# A minibinder against a bacterial Gfo/Idh/MocA-like oxidoreductase

The starting design was an 87-residue minibinder of three helices. Its second and third helices lay against the target, a bacterial Gfo/Idh/MocA-like oxidoreductase N-terminal domain-containing protein.

Target sequence: MHVLLIGLGNMGKKYLRKIKELGLNPVICDIDPEKANVCNECPFYCHIGDIKEEVQKVIIAVDPKDHVRLAKEFLEKGIPVLLEKPPALTSKEFEEIVENPNLEISEIELYSEAVKNFPTDVEPEEIVIERLNKGSGYINPLWDLAWHDLYVLQYLFGDVEAEEVNRKNGIWEIKGKVKNVPFTLRVAWNYPEEQKRVWRIKTKKGEILMDFIKEELAYGNYKRQRLYGDKLGEMVRDFLSGVRREGSTRRALNNLRILESLKI

Starting design: MREEIAKLRREFLEVLEEVERAFDRFQASGSPEDRAEFLRLLEKLDRYRDRLAQAAQYLDDNGEDMGLRRVLVKAGERTSKMYQFRN

This is the structural model for those sequences.
């Protein structure tokens, strides 16, 4: 199997490691010729037009401005593509490829233990979400952090609508509804206290707690703390083996539309 | 910061080995005393694991890698059968 990996930035290097852990040497494409040194045993090209191998799967992790253009080249050939978030800079651009059945948009949090083991038959009344990071980010927290939780809200509960956004003390807060259930989502870089990646879901039967750092799901007297799973490895393995997550492009499109509406 | 994280990683691995030894003793003896010591060390491991997970997330967010996620994954595999003895 020839897997093409486009982009050897920080995320691309993580993908490379996971592909190699599966016993594969991917074909690599990166405009920077110095990236050839990252994997001497991997065929390397600076331009997709020079690739000689017959590629069966493509993973793309480059600057989002180039995502749609590059993805389109392979999607038009019927080749499956796993595309990093955000899939494009605008919803309008993403619409060019959103309907292609071979396209999947990556979302690592679907592989978190709390999401994988989330109980069925949950009737939420209110959802409060915090993704408050101590590290520094150079991308707006709405796009860089809230993306994940807006995506997971759709995955677990259905359609998401954002109603307002506020910023106070470096924390961005989105309020909205998933279906008819109100949610509050707070995100930040440079958070001065202990990092949090938590969901608190109020239900008539009690509170559900999801902790994405500890990999914990708790409700009632039940507390599930699982192995620290190899989330990226699981996602790569699924993609390469043909296991697809339905609805990824539509959730990503809705995310783009939500975030575009909030940059007032 | 990297030096502090490296120390945390070493201490975590030391506690992990202690937990494994305590688990083996408990499995062999079945005694209440060995069970109590095993559970005490498992709780200590959890505190180190939480700190290591915080460090792993911090480094990842800053584009750095000290192999902490891989350590956590391996530790989870090594301890997978132990948590059933905890209520």

Helix 2 crossed the target's Ile213 and reached its Gln195, Arg197 and Trp189. Helix 3 rested on the target's Tyr228, and the turn between the two helices lay near its Lys14 and Arg17. Below, residues not marked as the target's belong to the binder.

All structures were computed, so every effect on binding is a prediction rather than a measurement. Each step was made on, and compared with, the best design so far, called the working design.

## Around the target's Tyr228

The first step put asparagine in place of Arg49 in helix 2 and isoleucine in place of Gly76 in helix 3, and came out far behind in the prediction. Arg49 had rested against the target's Tyr228, while Gly76 had grazed its Leu227. The variant could not be placed reliably, and the effects of the two substitutions could not be separated.

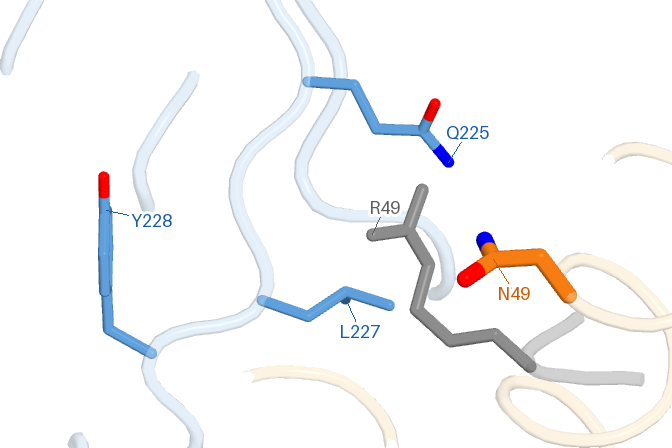
Asparagine (orange) in place of Arg49 (gray), with the target's Gln225, Leu227 and Tyr228 in blue. In every panel, a dashed line is a polar contact in that particular model; the discussion ignores those that don't recur across predictions.

Serine in place of Leu72, in helix 3, was expected to reduce affinity greatly. Leucine had lain against the target's Tyr228, and with serine no dependable binding arrangement emerged. A small polar side chain was probably a poor replacement for hydrocarbon beside an aromatic ring.

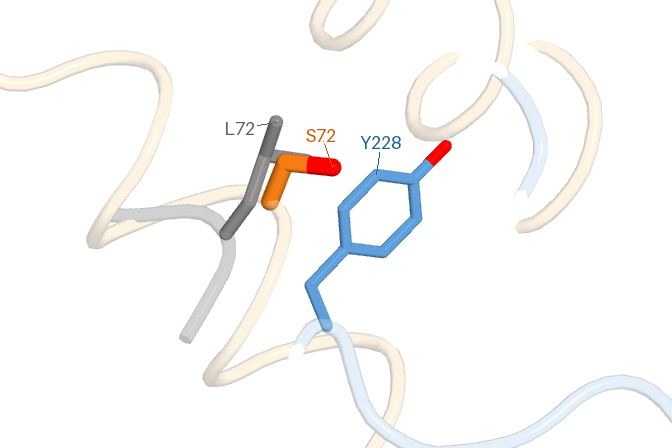
Serine in place of Leu72, overlaid on the earlier pose beside the target's Tyr228.

## The end of helix 2

Threonine in place of Asp61, together with methionine in place of Arg69 in helix 3, fell far behind in the prediction. Asp61 had touched the target's Trp189 and formed a salt bridge with its Arg197, and Arg69 had leaned on its Tyr228. The variant's position was uncertain, and either substitution could have been responsible.

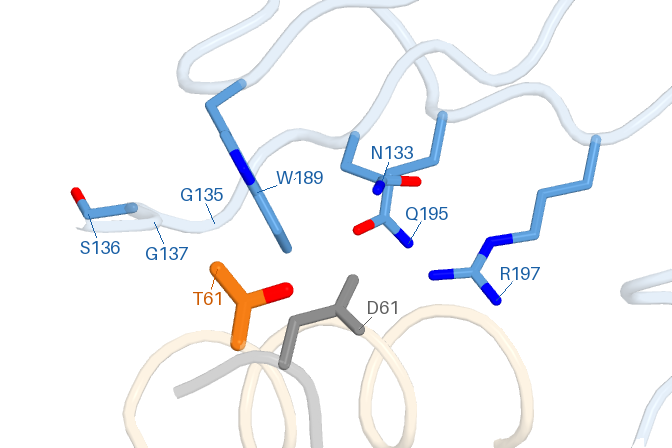
Threonine in place of Asp61, overlaid on the earlier pose near the target's Trp189 and Arg197.

Histidine in place of Asp61, made alone, was expected to reduce affinity sharply. Again the model gave no trustworthy complex. Neither histidine nor threonine offers a negative charge, which suggested that pairing with the target's Arg197 mattered.

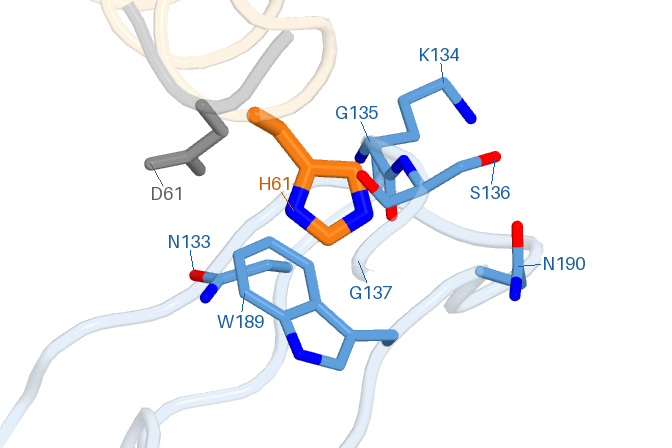
Histidine in place of Asp61, overlaid on the earlier pose near the target's Ser136 and Trp189.

## The turn and helix 3

With asparagine in place of Gly63, in the turn, the design came out ahead in the prediction. Glycine had only brushed the target's Asn10. Asparagine settled against that residue and hydrogen-bonded to the target's Lys14, which also gained a hydrogen bond from the backbone of Asp60. An amide suits such polar neighbors, and probably helped secure the turn. This variant became the working design.

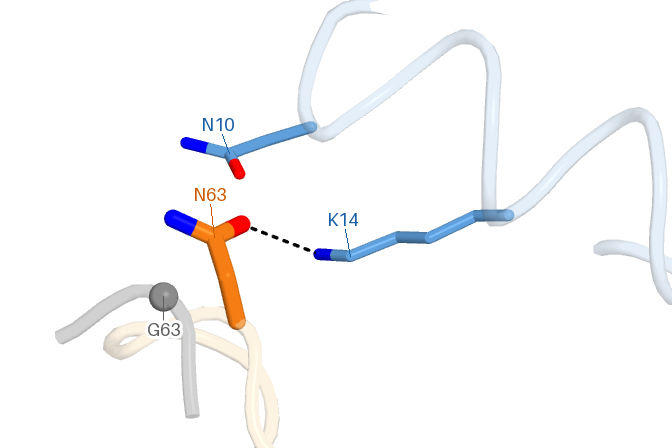
Asparagine in place of Gly63, with the target's Asn10 and Lys14.

The next step, glutamate in place of Arg70 and methionine in place of Glu77, both in helix 3, was expected to enhance affinity. Arg70 had held a positive charge near the target's Arg17, whereas glutamate formed a salt bridge with it. Position 77 had no lasting contact before or after. Turning repulsion into attraction was the likelier explanation, although neither substitution was tested alone. Both were carried forward.

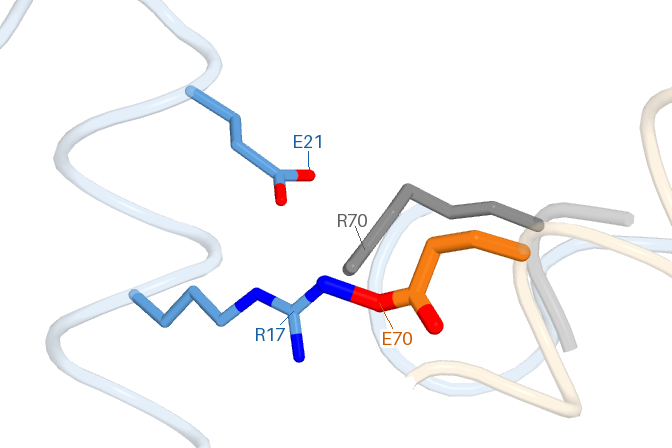
Glutamate in place of Arg70, with the target's Arg17 and Glu21.

Leucine in place of Gly76 left the design far behind in the prediction. Glycine had made no persistent contact, and leucine reached the target's Leu227, but Val73 lost its contact with the target's Gly229. The added bulk may have shifted the helix in this setting, though these contacts hardly explained so large a loss.

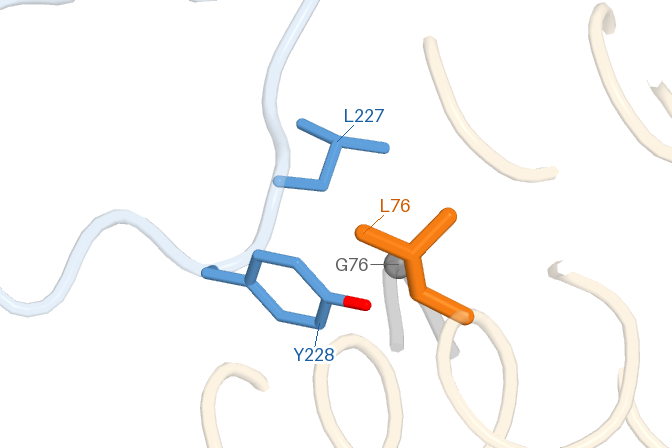
Leucine in place of Gly76, with the target's Leu227 and Tyr228.

## Beside the target's Arg226 and Arg17

Tyrosine in place of Arg49 and tryptophan in place of Tyr58, both in helix 2, were together expected to reduce affinity. In the working design, Arg49 lay along the target's Arg226 and hydrogen-bonded to its backbone. Tyrosine touched the target's Arg226 and Tyr228 but lacked that bond. Tyr58 had fitted against the target's Lys134 and Gly135, whereas tryptophan only skimmed its Gly135 and Gln195. Asp50 also came near a like charge, the target's Glu216. Any of these changes could have contributed.

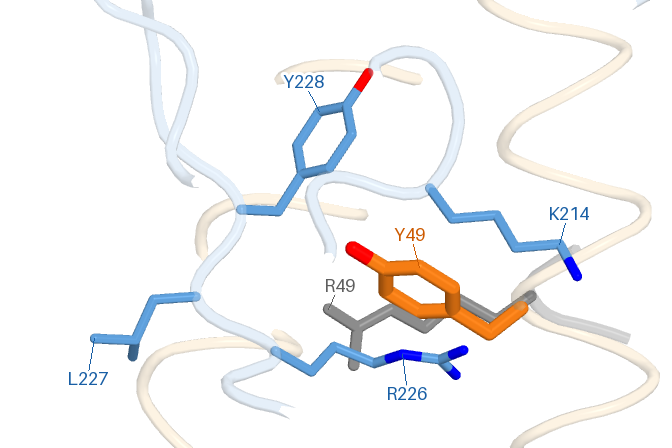
Tyrosine in place of Arg49, with the target's Lys214, Arg226 and Tyr228.

Serine in place of Asp46, in helix 2, left the prediction about level and was not kept. Contact with the target's Arg226 gave way to a glancing touch on its Gln225, so the aspartate apparently contributed little at this stage.

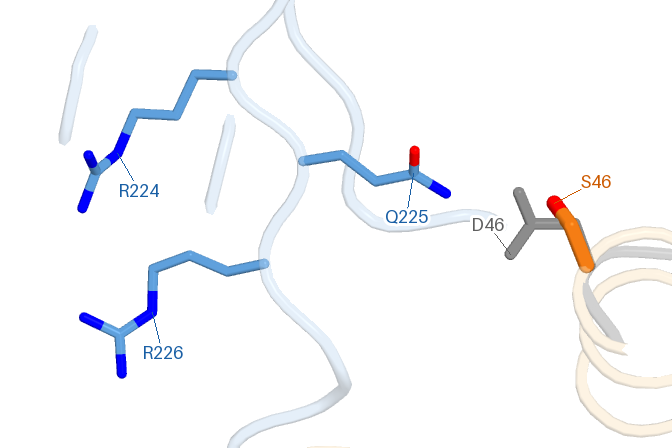
Serine in place of Asp46, with the target's Arg224, Gln225 and Arg226.

Predicted affinity was also essentially unchanged by aspartate in place of Gly67, early in helix 3. A position with no regular partner gained a salt bridge to the target's Arg17, perhaps a redundant one, since Asp65 and Glu70 already paired with that arginine. The working design retained glycine.

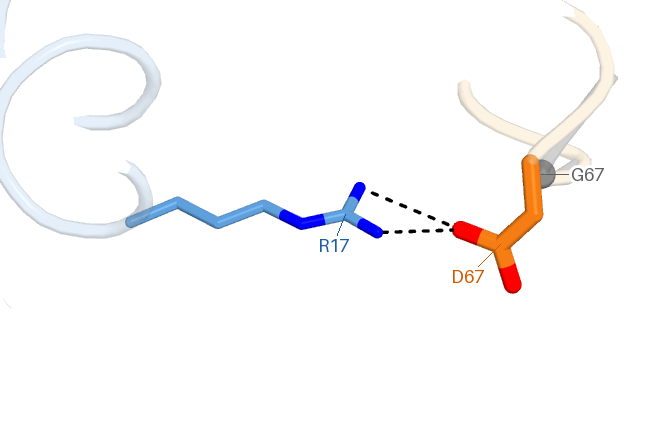
Aspartate in place of Gly67, with the target's Arg17.

## Along helix 2

Glutamate in place of Asp60 came out behind in the prediction. Aspartate had formed a salt bridge with the target's Lys14, which glutamate scarcely touched. Since the charge was unchanged, the extra methylene group probably put the carboxylate out of position.

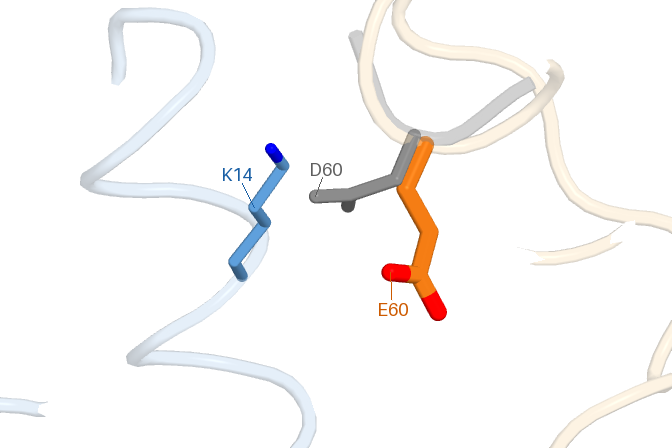
Glutamate in place of Asp60, with the target's Lys14.

Glutamate in place of Asp46, histidine in place of Gln57 and isoleucine in place of Asp60 were jointly expected to reduce affinity greatly. Asp46 had met the target's Arg226, Gln57 had hydrogen-bonded to its Arg197 and lain against its Ile213, and Asp60 had paired with its Lys14. No reliable complex was found. Isoleucine cannot form a salt bridge, but its share of the loss was unknown.

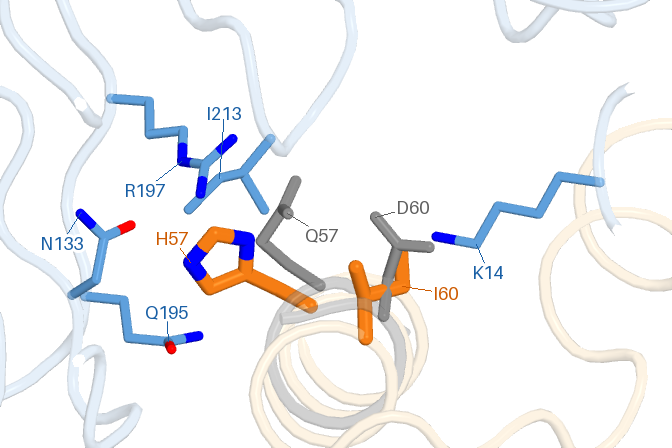
Histidine in place of Gln57 and isoleucine in place of Asp60, overlaid on the earlier pose near the target's Lys14, Arg197 and Ile213.

A step combining glutamate in place of Gln54, methionine in place of Gln57 and glutamine in place of Glu70 finished far behind in the prediction. Gln54 had nestled against the target's Glu194 and Ile213 and hydrogen-bonded to both the backbone and side chain of its Gln195. The other substitutions removed the amide that bonded to the target's Arg197 and a charge that paired with its Arg17. The variant had no convincing placement, and no single cause could be assigned.

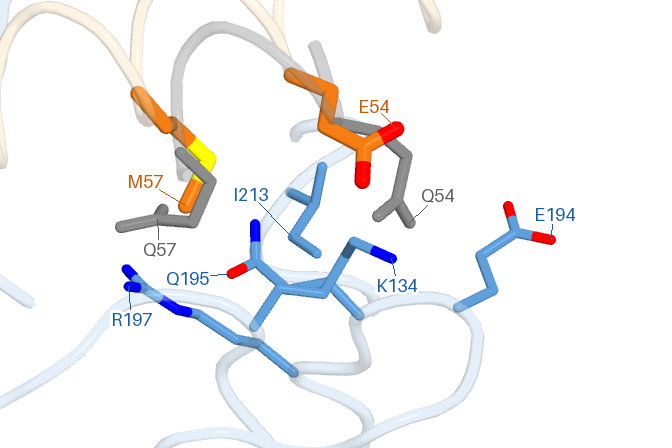
Glutamate in place of Gln54 and methionine in place of Gln57, with the target's Glu194, Gln195, Arg197 and Ile213.

Aspartate in place of Gln54, with leucine in place of Gly76, was expected to reduce affinity steeply. Its binding position was unresolved. Aspartate lacks glutamine's reach and side-chain hydrogen-bond donor, and might repel the target's Glu194. However, Leu76 alone had already caused a large predicted loss, so position 54 could not be singled out.

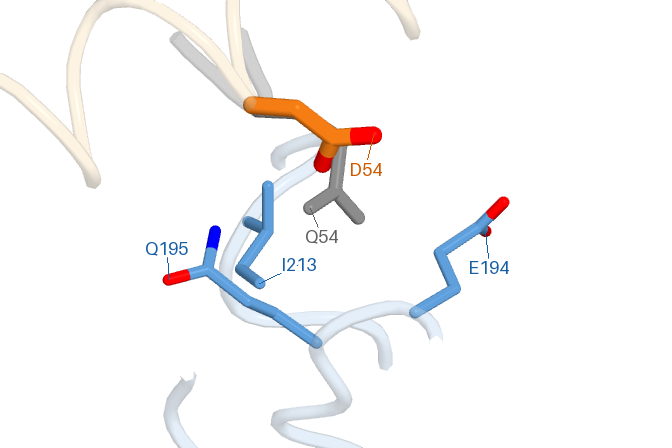
Aspartate in place of Gln54, overlaid on the earlier pose near the target's Glu194, Gln195 and Ile213.

## Helix 1 and the face of helix 3

Glutamate in place of Ala6, in helix 1, made no appreciable difference to the prediction and was not kept. Neither side chain stayed in contact with the target.

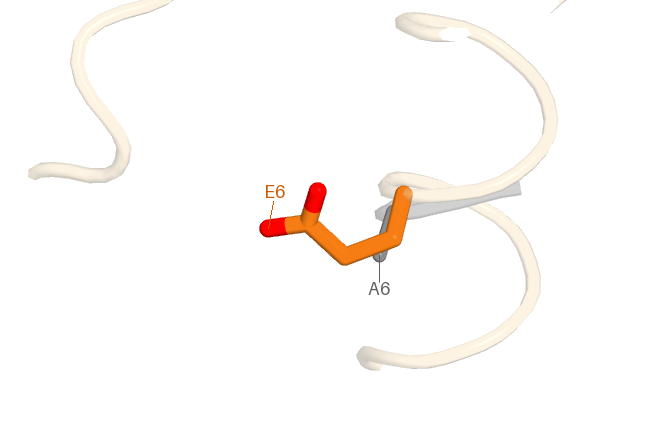
Glutamate in place of Ala6, with no target residue near enough to draw.

Aspartate in place of Gly67, leucine in place of Gly76 and asparagine in place of Ser80, all in helix 3, came out far ahead in the prediction. None of the replaced residues had held a stable contact. Now Asp67 formed a salt bridge with the target's Arg17, Leu76 lay on its Tyr228, and Asn80 touched its Leu227 while hydrogen-bonding to the backbone of its Tyr228.

Other contacts shifted too. Arg49 gained a hydrogen bond to the backbone of the target's Lys14-distant residue Lys214, and Met66 and Glu70 settled against the target's Lys14 and Arg17, respectively. Meanwhile Asp65 lost its salt bridge to the target's Arg17, Leu72 left its Tyr228, and Val73 left its Gly229.

Alone, Asp67 had been neutral and Leu76 strongly unfavorable. Asn80 may have anchored the helix so that leucine met the aromatic ring, but it was never tested singly, and the credit belonged to the combination. All three were kept.

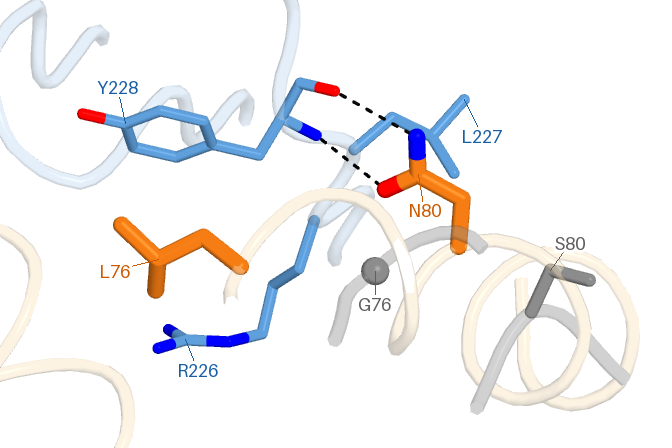
Asparagine in place of Ser80 and leucine in place of Gly76, with the target's Arg226, Leu227 and Tyr228.

## The whole interface

That variant was the best overall, far ahead of the start in the prediction and with a confidently modeled interface. It carried Asn63, Asp67, Glu70, Leu76, Met77 and Asn80.

Final design: MREEIAKLRREFLEVLEEVERAFDRFQASGSPEDRAEFLRLLEKLDRYRDRLAQAAQYLDDNNEDMDLREVLVKALMRTNKMYQFRN

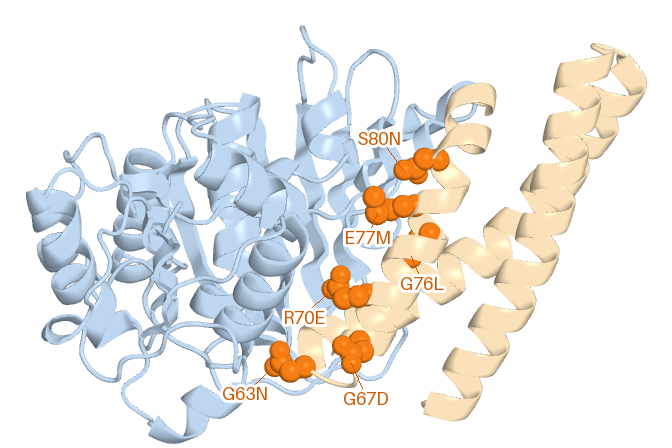
The final complex, with the target pale blue, the binder pale orange and the side chains that differ from the start as orange spheres.

On helix 2, the predictions favored aspartate at positions 60 and 61, facing the target's Lys14 and Arg197. They also favored keeping Arg49, Gln54, Gln57 and Tyr58, although these were changed only in combinations. Around the turn, they favored an amide at 63 and, again within combinations, acidic side chains at 67 and 70 near the target's basic helix, where Glu70 finally paired with the target's Lys18.

On helix 3, the predictions favored hydrophobic cover for the target's Tyr228, supplied in the end by Val73, Leu76 and Met77, with an amide at 80 to bond to the target's backbone. They disfavored lengthening Asp60, removing the charge of Asp61, making Leu72 small and polar while it covered the ring, and adding bulk at 76 without the accompanying substitutions on that helix.